Minibinder design against ribonuclease VapC from Micrococcales

Target sequence: MSDVPVVYVDTSALGALLVAQAETDALLDWLGRAPARLVSSDLLETELRRLAVREERDQAKVSALLDGVSLAALDRAAYRSAGLLPLPHLRTLDALHLEAALRLDVDAVLTYDNRLGEAARAVGLEVIAPGAVSASHPDSGGREIGGET

Starting binder: QKESKASKERKRYALQAAILLAIQAYEEIKEVERKLASGDSESESEEDLEEELAALEAKFERYMKFAIENFEQL

Computed backbone of the complex, before any changes:
Amino acid sequence: MSDVPVVYVDTSALGALLVAQAETDALLDWLGRAPARLVSSDLLETELRRLAVREERDQAKVSALLDGVSLAALDRAAYRSAGLLPLPHLRTLDALHLEAALRLDVDAVLTYDNRLGEAARAVGLEVIAPGAVSASHPDSGGREIGGET
Amino acid sequence: QKESKASKERKRYALQAAILLAIQAYEEIKEVERKLASGDSESESEEDLEEELAALEAKFERYMKFAIENFEQL
Repeated sequence: MSDVPVVYVDTSALGALLVAQAETDALLDWLGRAPARLVSSDLLETELRRLAVREERDQAKVSALLDGVSLAALDRAAYRSAGLLPLPHLRTLDALHLEAALRLDVDAVLTYDNRLGEAARAVGLEVIAPGAVSASHPDSGGREIGGET
Repeated sequence: QKESKASKERKRYALQAAILLAIQAYEEIKEVERKLASGDSESESEEDLEEELAALEAKFERYMKFAIENFEQL
């Protein structure tokens, strides 16, 4: 018996829906195929709105993309716990994302950021990155699953 | 078919995202067309603008096709 998977999304994932990237088509296809509940933290909103400023995108588009994601607040305890994560190469914003994912008890992390992805795997979380060429890493046994067949 | 509420929500989200990407491409197409029509292209050559326009048009077509296909599955 399984409920819909809970998937934490970061800015690299939603950013690909705001500013088209090589992976955008695969991400759209994944979003359309599999049931999942998208969650994140308030950090995502700040990062995505900053991306829209840099890329001269309409903030209404950011708001529309965020409407489909449940955002959790990060309190002081969350900031402390993120700072205590025993992953010495993890950058501050990625540590906050990982802590939020852990607190939300997610099933997977949807990210194209290699540092966050490696950290998520290190703590036992599945990483989803549709169309990513990072499949050249040692764990790239099944490379291509696109719908082109 | 056993389509769940979550699956329909994901298809609707993907449809919305594709439409937003298509709208963005369309807006950029109009800006490039304006530059070409006015001749007011500061440091961009006409050839560079035409290449950009072709890429934007392909992007628009791709996302509109995705949106239509996803709409038909709702």

Nothing here comes from a binding experiment: every structure and every effect is predicted.

Step 1. The I23->F mutant should bind the target about as well as the starting design, which remains the current lead. Binder I23, on the first helix, only grazes target K61, and phenylalanine does the same, so the larger ring appears to have little surface to cover. Elsewhere, binder R10 gains a hydrogen bond to the backbone of target A36, with no evident benefit.

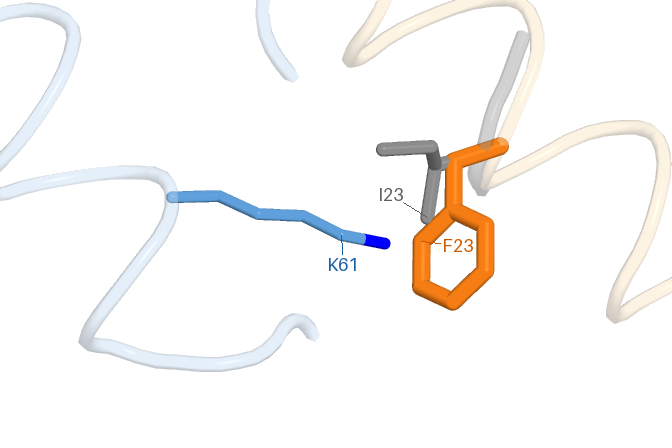
I23->F beside target K61, with the old side chain in gray, the new one in orange and the target in blue. Only one of the repeated predictions is pictured each time, with dashes for its possible hydrogen bonds; the text follows the consensus of the predictions, so the two can differ.

Step 2. The predicted effect of N70->F is to improve binding, and this variant becomes the current lead. Binder N70, on the second helix, hardly reaches target G32, whereas phenylalanine lies against both G32 and L28. Nearby, binder F66 adds a contact with target D25. Glycine has no side chain and leaves an open patch on the target helix. A flat ring can cover that patch along with the neighboring leucine, and burying this surface is the likely source of the gain.

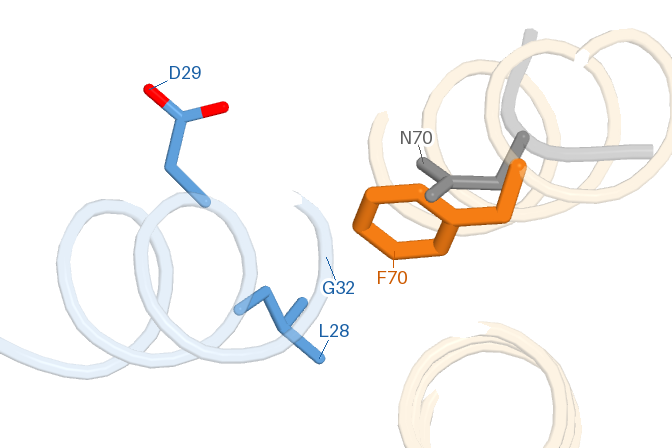
N70->F with target L28, D29 and G32.

Step 3. Versus the current lead, the R10->A variant is predicted to be the stronger binder, and it is carried forward. In the lead, binder R10 on the first helix runs along the target loop at A34, P35 and A36, while alanine keeps only the contact with P35. The contacts alone do not explain the gain. One possibility is that holding a long, charged side chain against this nonpolar loop costs more in lost water and mobility than it returns.

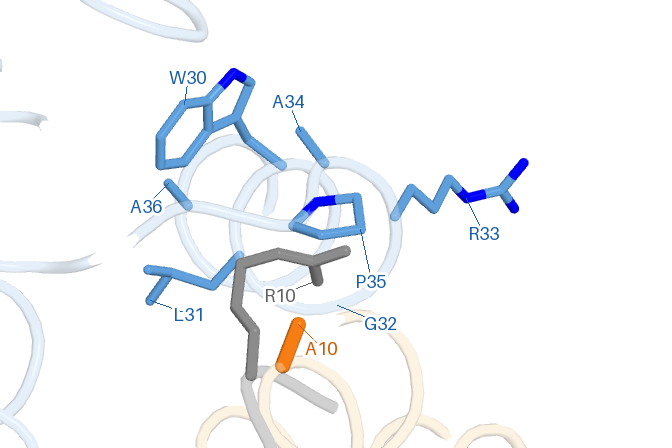
R10->A with the target stretch from W30 to A36.

Step 4. The double mutant Y13->M, Q24->W should bind far less avidly than the current lead, and both mutations are dropped. Binder Y13 sits among target L31, L38, L65 and G68 and hydrogen bonds to the backbone of L65. Methionine retains only G68. Further along the first helix, binder Q24 rests against target R57 and hydrogen bonds to K61; tryptophan keeps R57 and reaches A20 but loses that bond. Binder L21 also leaves target A20, and binder E69 loses a salt bridge with target R33. Vacating the leucine cluster and removing the polar bond are both plausible causes, and this step cannot separate them.

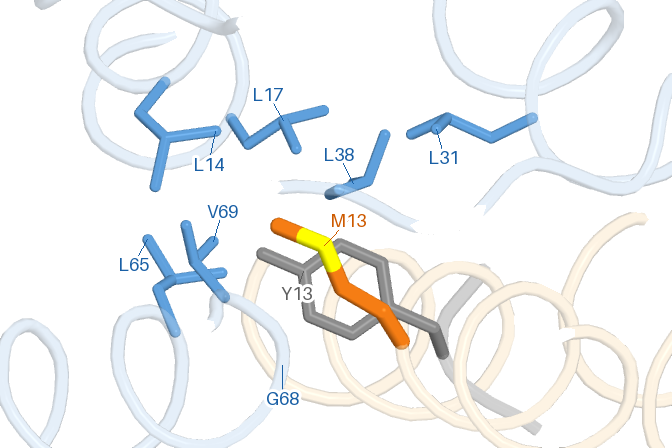
Y13->M with target L31, L38, L65 and G68 among the surrounding residues.

Step 5. What A6->E does to predicted binding is essentially nothing, so the current lead stands. Near the start of the first helix, binder A6 touches target V4, as does the glutamate. The new carboxylate finds no partner and can probably stay in water at this edge of the interface.

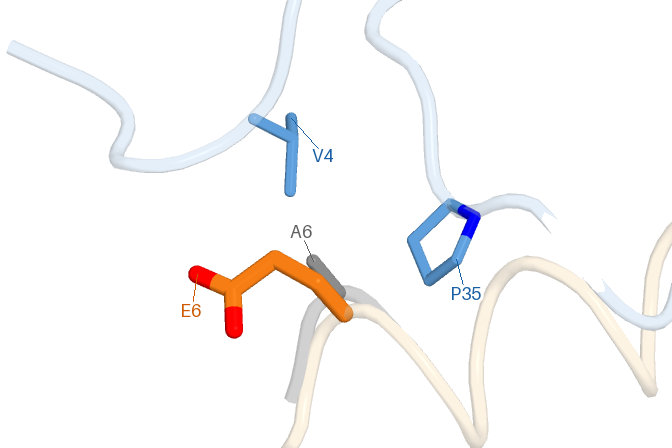
A6->E with target V4 and P35.

Step 6. Versus the current lead, Q16->L is expected to be an equally good binder, and it is not kept. Binder Q16 contacts target A64 and hydrogen bonds to its backbone. Leucine keeps the contact but cannot form the bond. Either the extra nonpolar surface makes up for it, or the bond is worth little because water can satisfy the same groups.

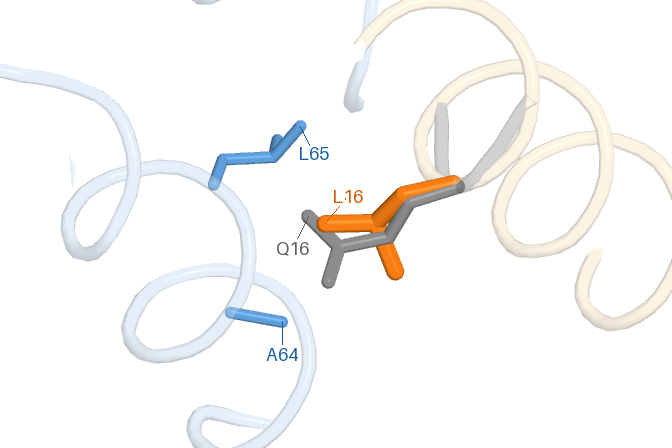
Q16->L with target A64 and L65.

Step 7. The Y13->F, L20->D mutant should bind much more weakly than the current lead and is discarded. At binder position 13, phenylalanine keeps the tyrosine's nonpolar contacts and adds target L17, but the hydrogen bond to the L65 backbone goes with the hydroxyl. Binder L20 lies against target K61 and L65, whereas aspartate touches only K61 and forms no salt bridge. Binder Q16 also loses its hold on target A64, and binder L21 its contact with T24. A charge in place of a leucine beside a hydrophobic patch is a likely problem, although the missing hydroxyl may share the blame.

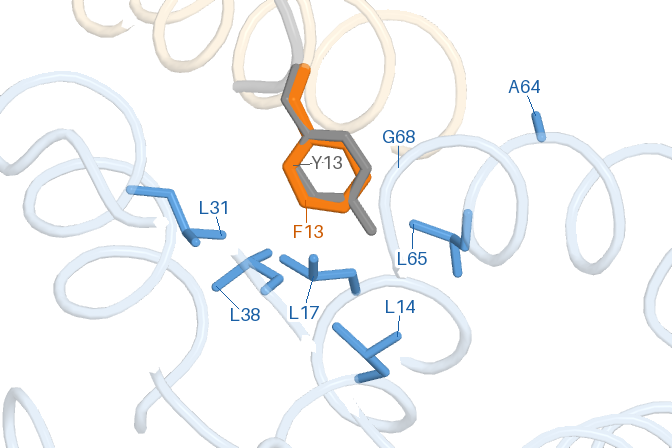
Y13->F with target L17, L31, L38, L65 and G68 among the surrounding residues.

Step 8. The modelled effect of L21->T is to reduce binding, so leucine stays. Binder L21, in the middle of the first helix, spans target L17, A20, T24 and L28. The shorter, more polar threonine reaches only L17, and binder A18 loses its contact with target L28. This hollow seems to need the reach of a sizeable nonpolar side chain. Threonine's branch close to the backbone also makes it less suited to a helix.

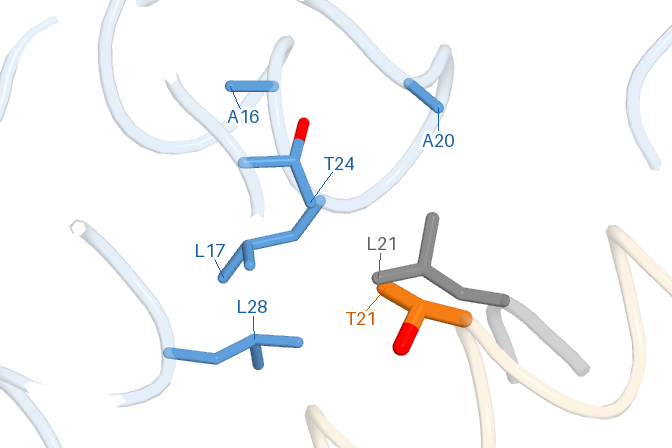
L21->T with target A16, L17, A20, T24 and L28.

Step 9. Versus the current lead, the A10->M, R62->K variant is predicted to be the stronger binder, and both mutations are carried forward. Binder A10 touches only target P35, while methionine extends to L31, A36 and L38, joining the leucine cluster around binder Y13. On the second helix, binder K62 preserves the contact and salt bridge that arginine makes with target D25. Elsewhere, binder S7 picks up target P35, binder K11 hydrogen bonds to the backbone of G32, and binder E69 loses its salt bridge with R33. The new contacts suggest that the flexible, uncharged methionine suits this site, but neither mutation is tested alone, so the gain belongs to the pair.

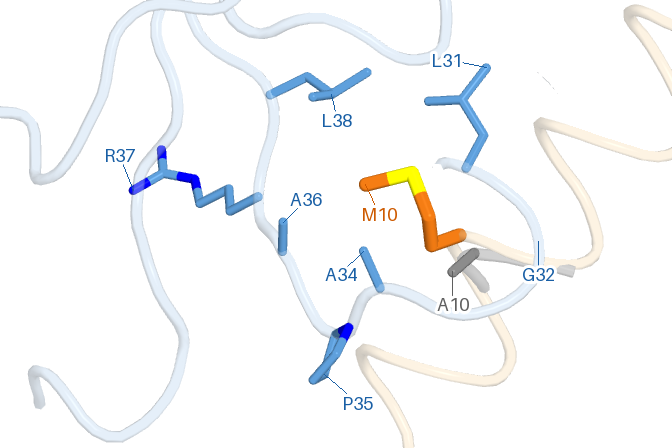
A10->M with target L31, G32 and the stretch from A34 to L38.

Step 10. The S41->T mutant should bind just as the current lead does, and serine is retained. Binder position 41 is in the loop between the helices, where neither residue makes lasting contact with the target. An added methyl group there presumably has nothing to act on.

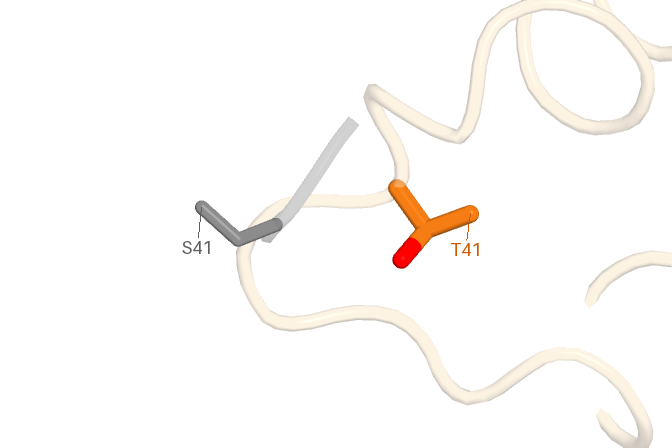
S41->T, with the old binder laid onto the new pose and no target residue close enough to draw.

Step 11. Together, I23->E and Q73->M do essentially nothing to predicted binding, and neither is kept. Binder position 23 only skims target K61 with either side chain, and the glutamate forms no salt bridge despite its opposite charge. Near the end of the second helix, binder Q73 and its replacement both stay at the fringe of target G32. The contact of binder S7 with target P35 and the bond from binder K11 to G32 disappear without evident cost, suggesting that they are minor.

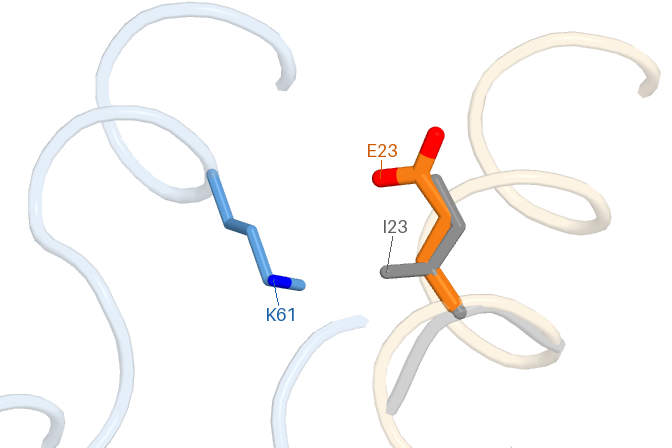
I23->E beside target K61.

Step 12. A6->E, now made on a lead that carries M10 and K62, is expected to give an equally good binder and is again left out. Both side chains at binder position 6 contact target V4. As in step 5, this edge position appears to tolerate a charge without profiting from it.

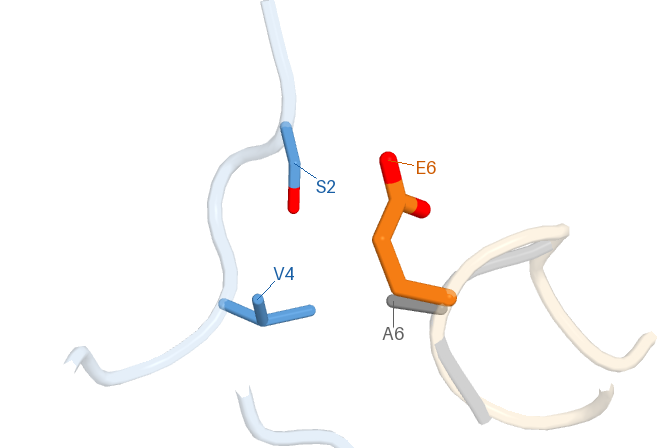
A6->E with target S2 and V4.

Step 13. The Q24->L mutant should bind less avidly than the current lead, so glutamine stays. Leucine at binder position 24 still rests against target R57 but cannot hydrogen bond to K61. Tryptophan loses the same bond in step 4, and the single mutation here supports the inference that this position needs a polar group to face the two basic residues. Compare step 6, where the same exchange at binder position 16 carries no predicted cost.

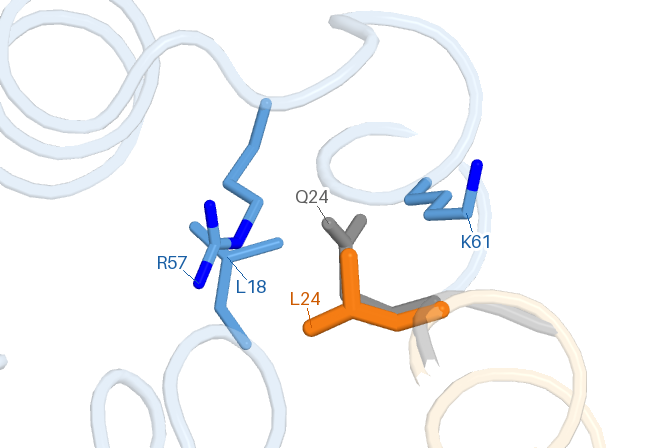
Q24->L with target L18, R57 and K61.

Step 14. The predicted effect of A17->P is a large reduction in binding, and it is rejected. Binder A17 contacts target L17, and proline touches L28 and L65 as well. Its neighbors suffer, however: binder A18 and L21 both lose target L28, and binder L20 loses L65. Proline lacks the amide hydrogen that a helix needs and tends to bend it, so it probably distorts the main binding surface. New contacts at one position can hide a poorer fit around it.

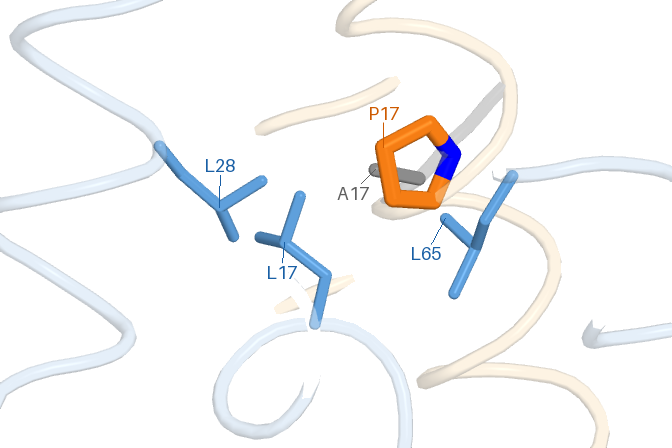
A17->P with target L17, L28 and L65.

Step 15. Versus the current lead, I23->E on its own is predicted to be an equally good binder, and isoleucine is retained. Glutamate again makes only glancing contact with target K61. With aliphatic, aromatic and acidic side chains all faring alike, binder position 23 seems to lie too far out to matter.

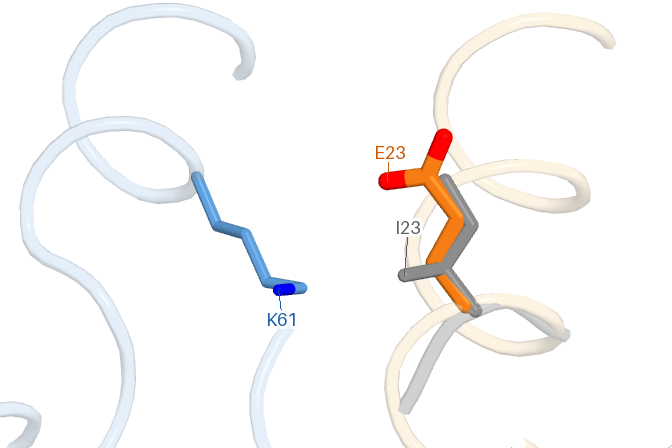
I23->E, made alone, beside target K61.

Step 16. The K59->L mutant should bind about as well as the current lead and is not adopted. In the lead, binder K59 on the second helix only brushes target A20, and leucine makes no persistent contact at all. A nonpolar side chain probably gains nothing where it cannot reach the target.

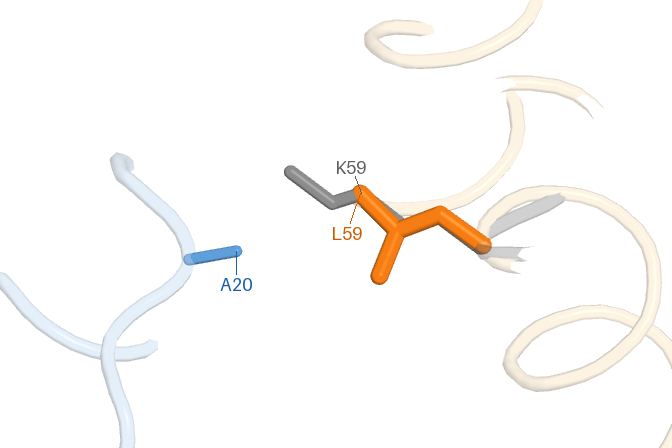
K59->L beside target A20.

The best design overall is the lead from step 9, which differs from the start by R10->M (by way of alanine), R62->K and N70->F. It is predicted to bind far better than the starting design, with a confidently modelled interface.

Final binder: QKESKASKEMKRYALQAAILLAIQAYEEIKEVERKLASGDSESESEEDLEEELAALEAKFEKYMKFAIEFFEQL

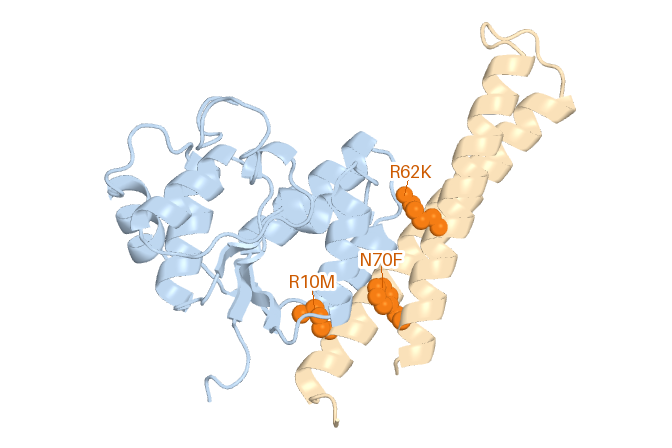
The final complex, with the target in pale blue, the binder in pale orange and the side chains that differ from the start as orange spheres.

For this target, the predictions favor an unbroken helix laid across the leucine-rich patch of L17, L28, L31, L38 and L65. The binder covers it with Y13, A14, A17, A18, L20 and L21, supported by Y63 and F66 on the second helix. The favored side chains are a full-sized nonpolar one at binder position 21, an aromatic ring at 70 over target L28 and G32, and an uncharged residue at 10, where the best design has methionine. Binder Y13 and L20 are best retained, though they are changed only in double mutants.

At the charged rim, the predictions favor glutamine at binder position 24 to hydrogen bond with target K61. The best design also pairs binder E27 with target K61, E28 with R57 and K62 with D25, although no step tests removing those charges. Binder positions 6, 16, 23, 41, 59 and 73 tolerate the mutations tried without predicted gain. The changes to avoid are proline within the binding helix, a short polar residue at 21, a nonpolar one at 24 and, less certainly, a charge at 20 or the loss of tyrosine at 13.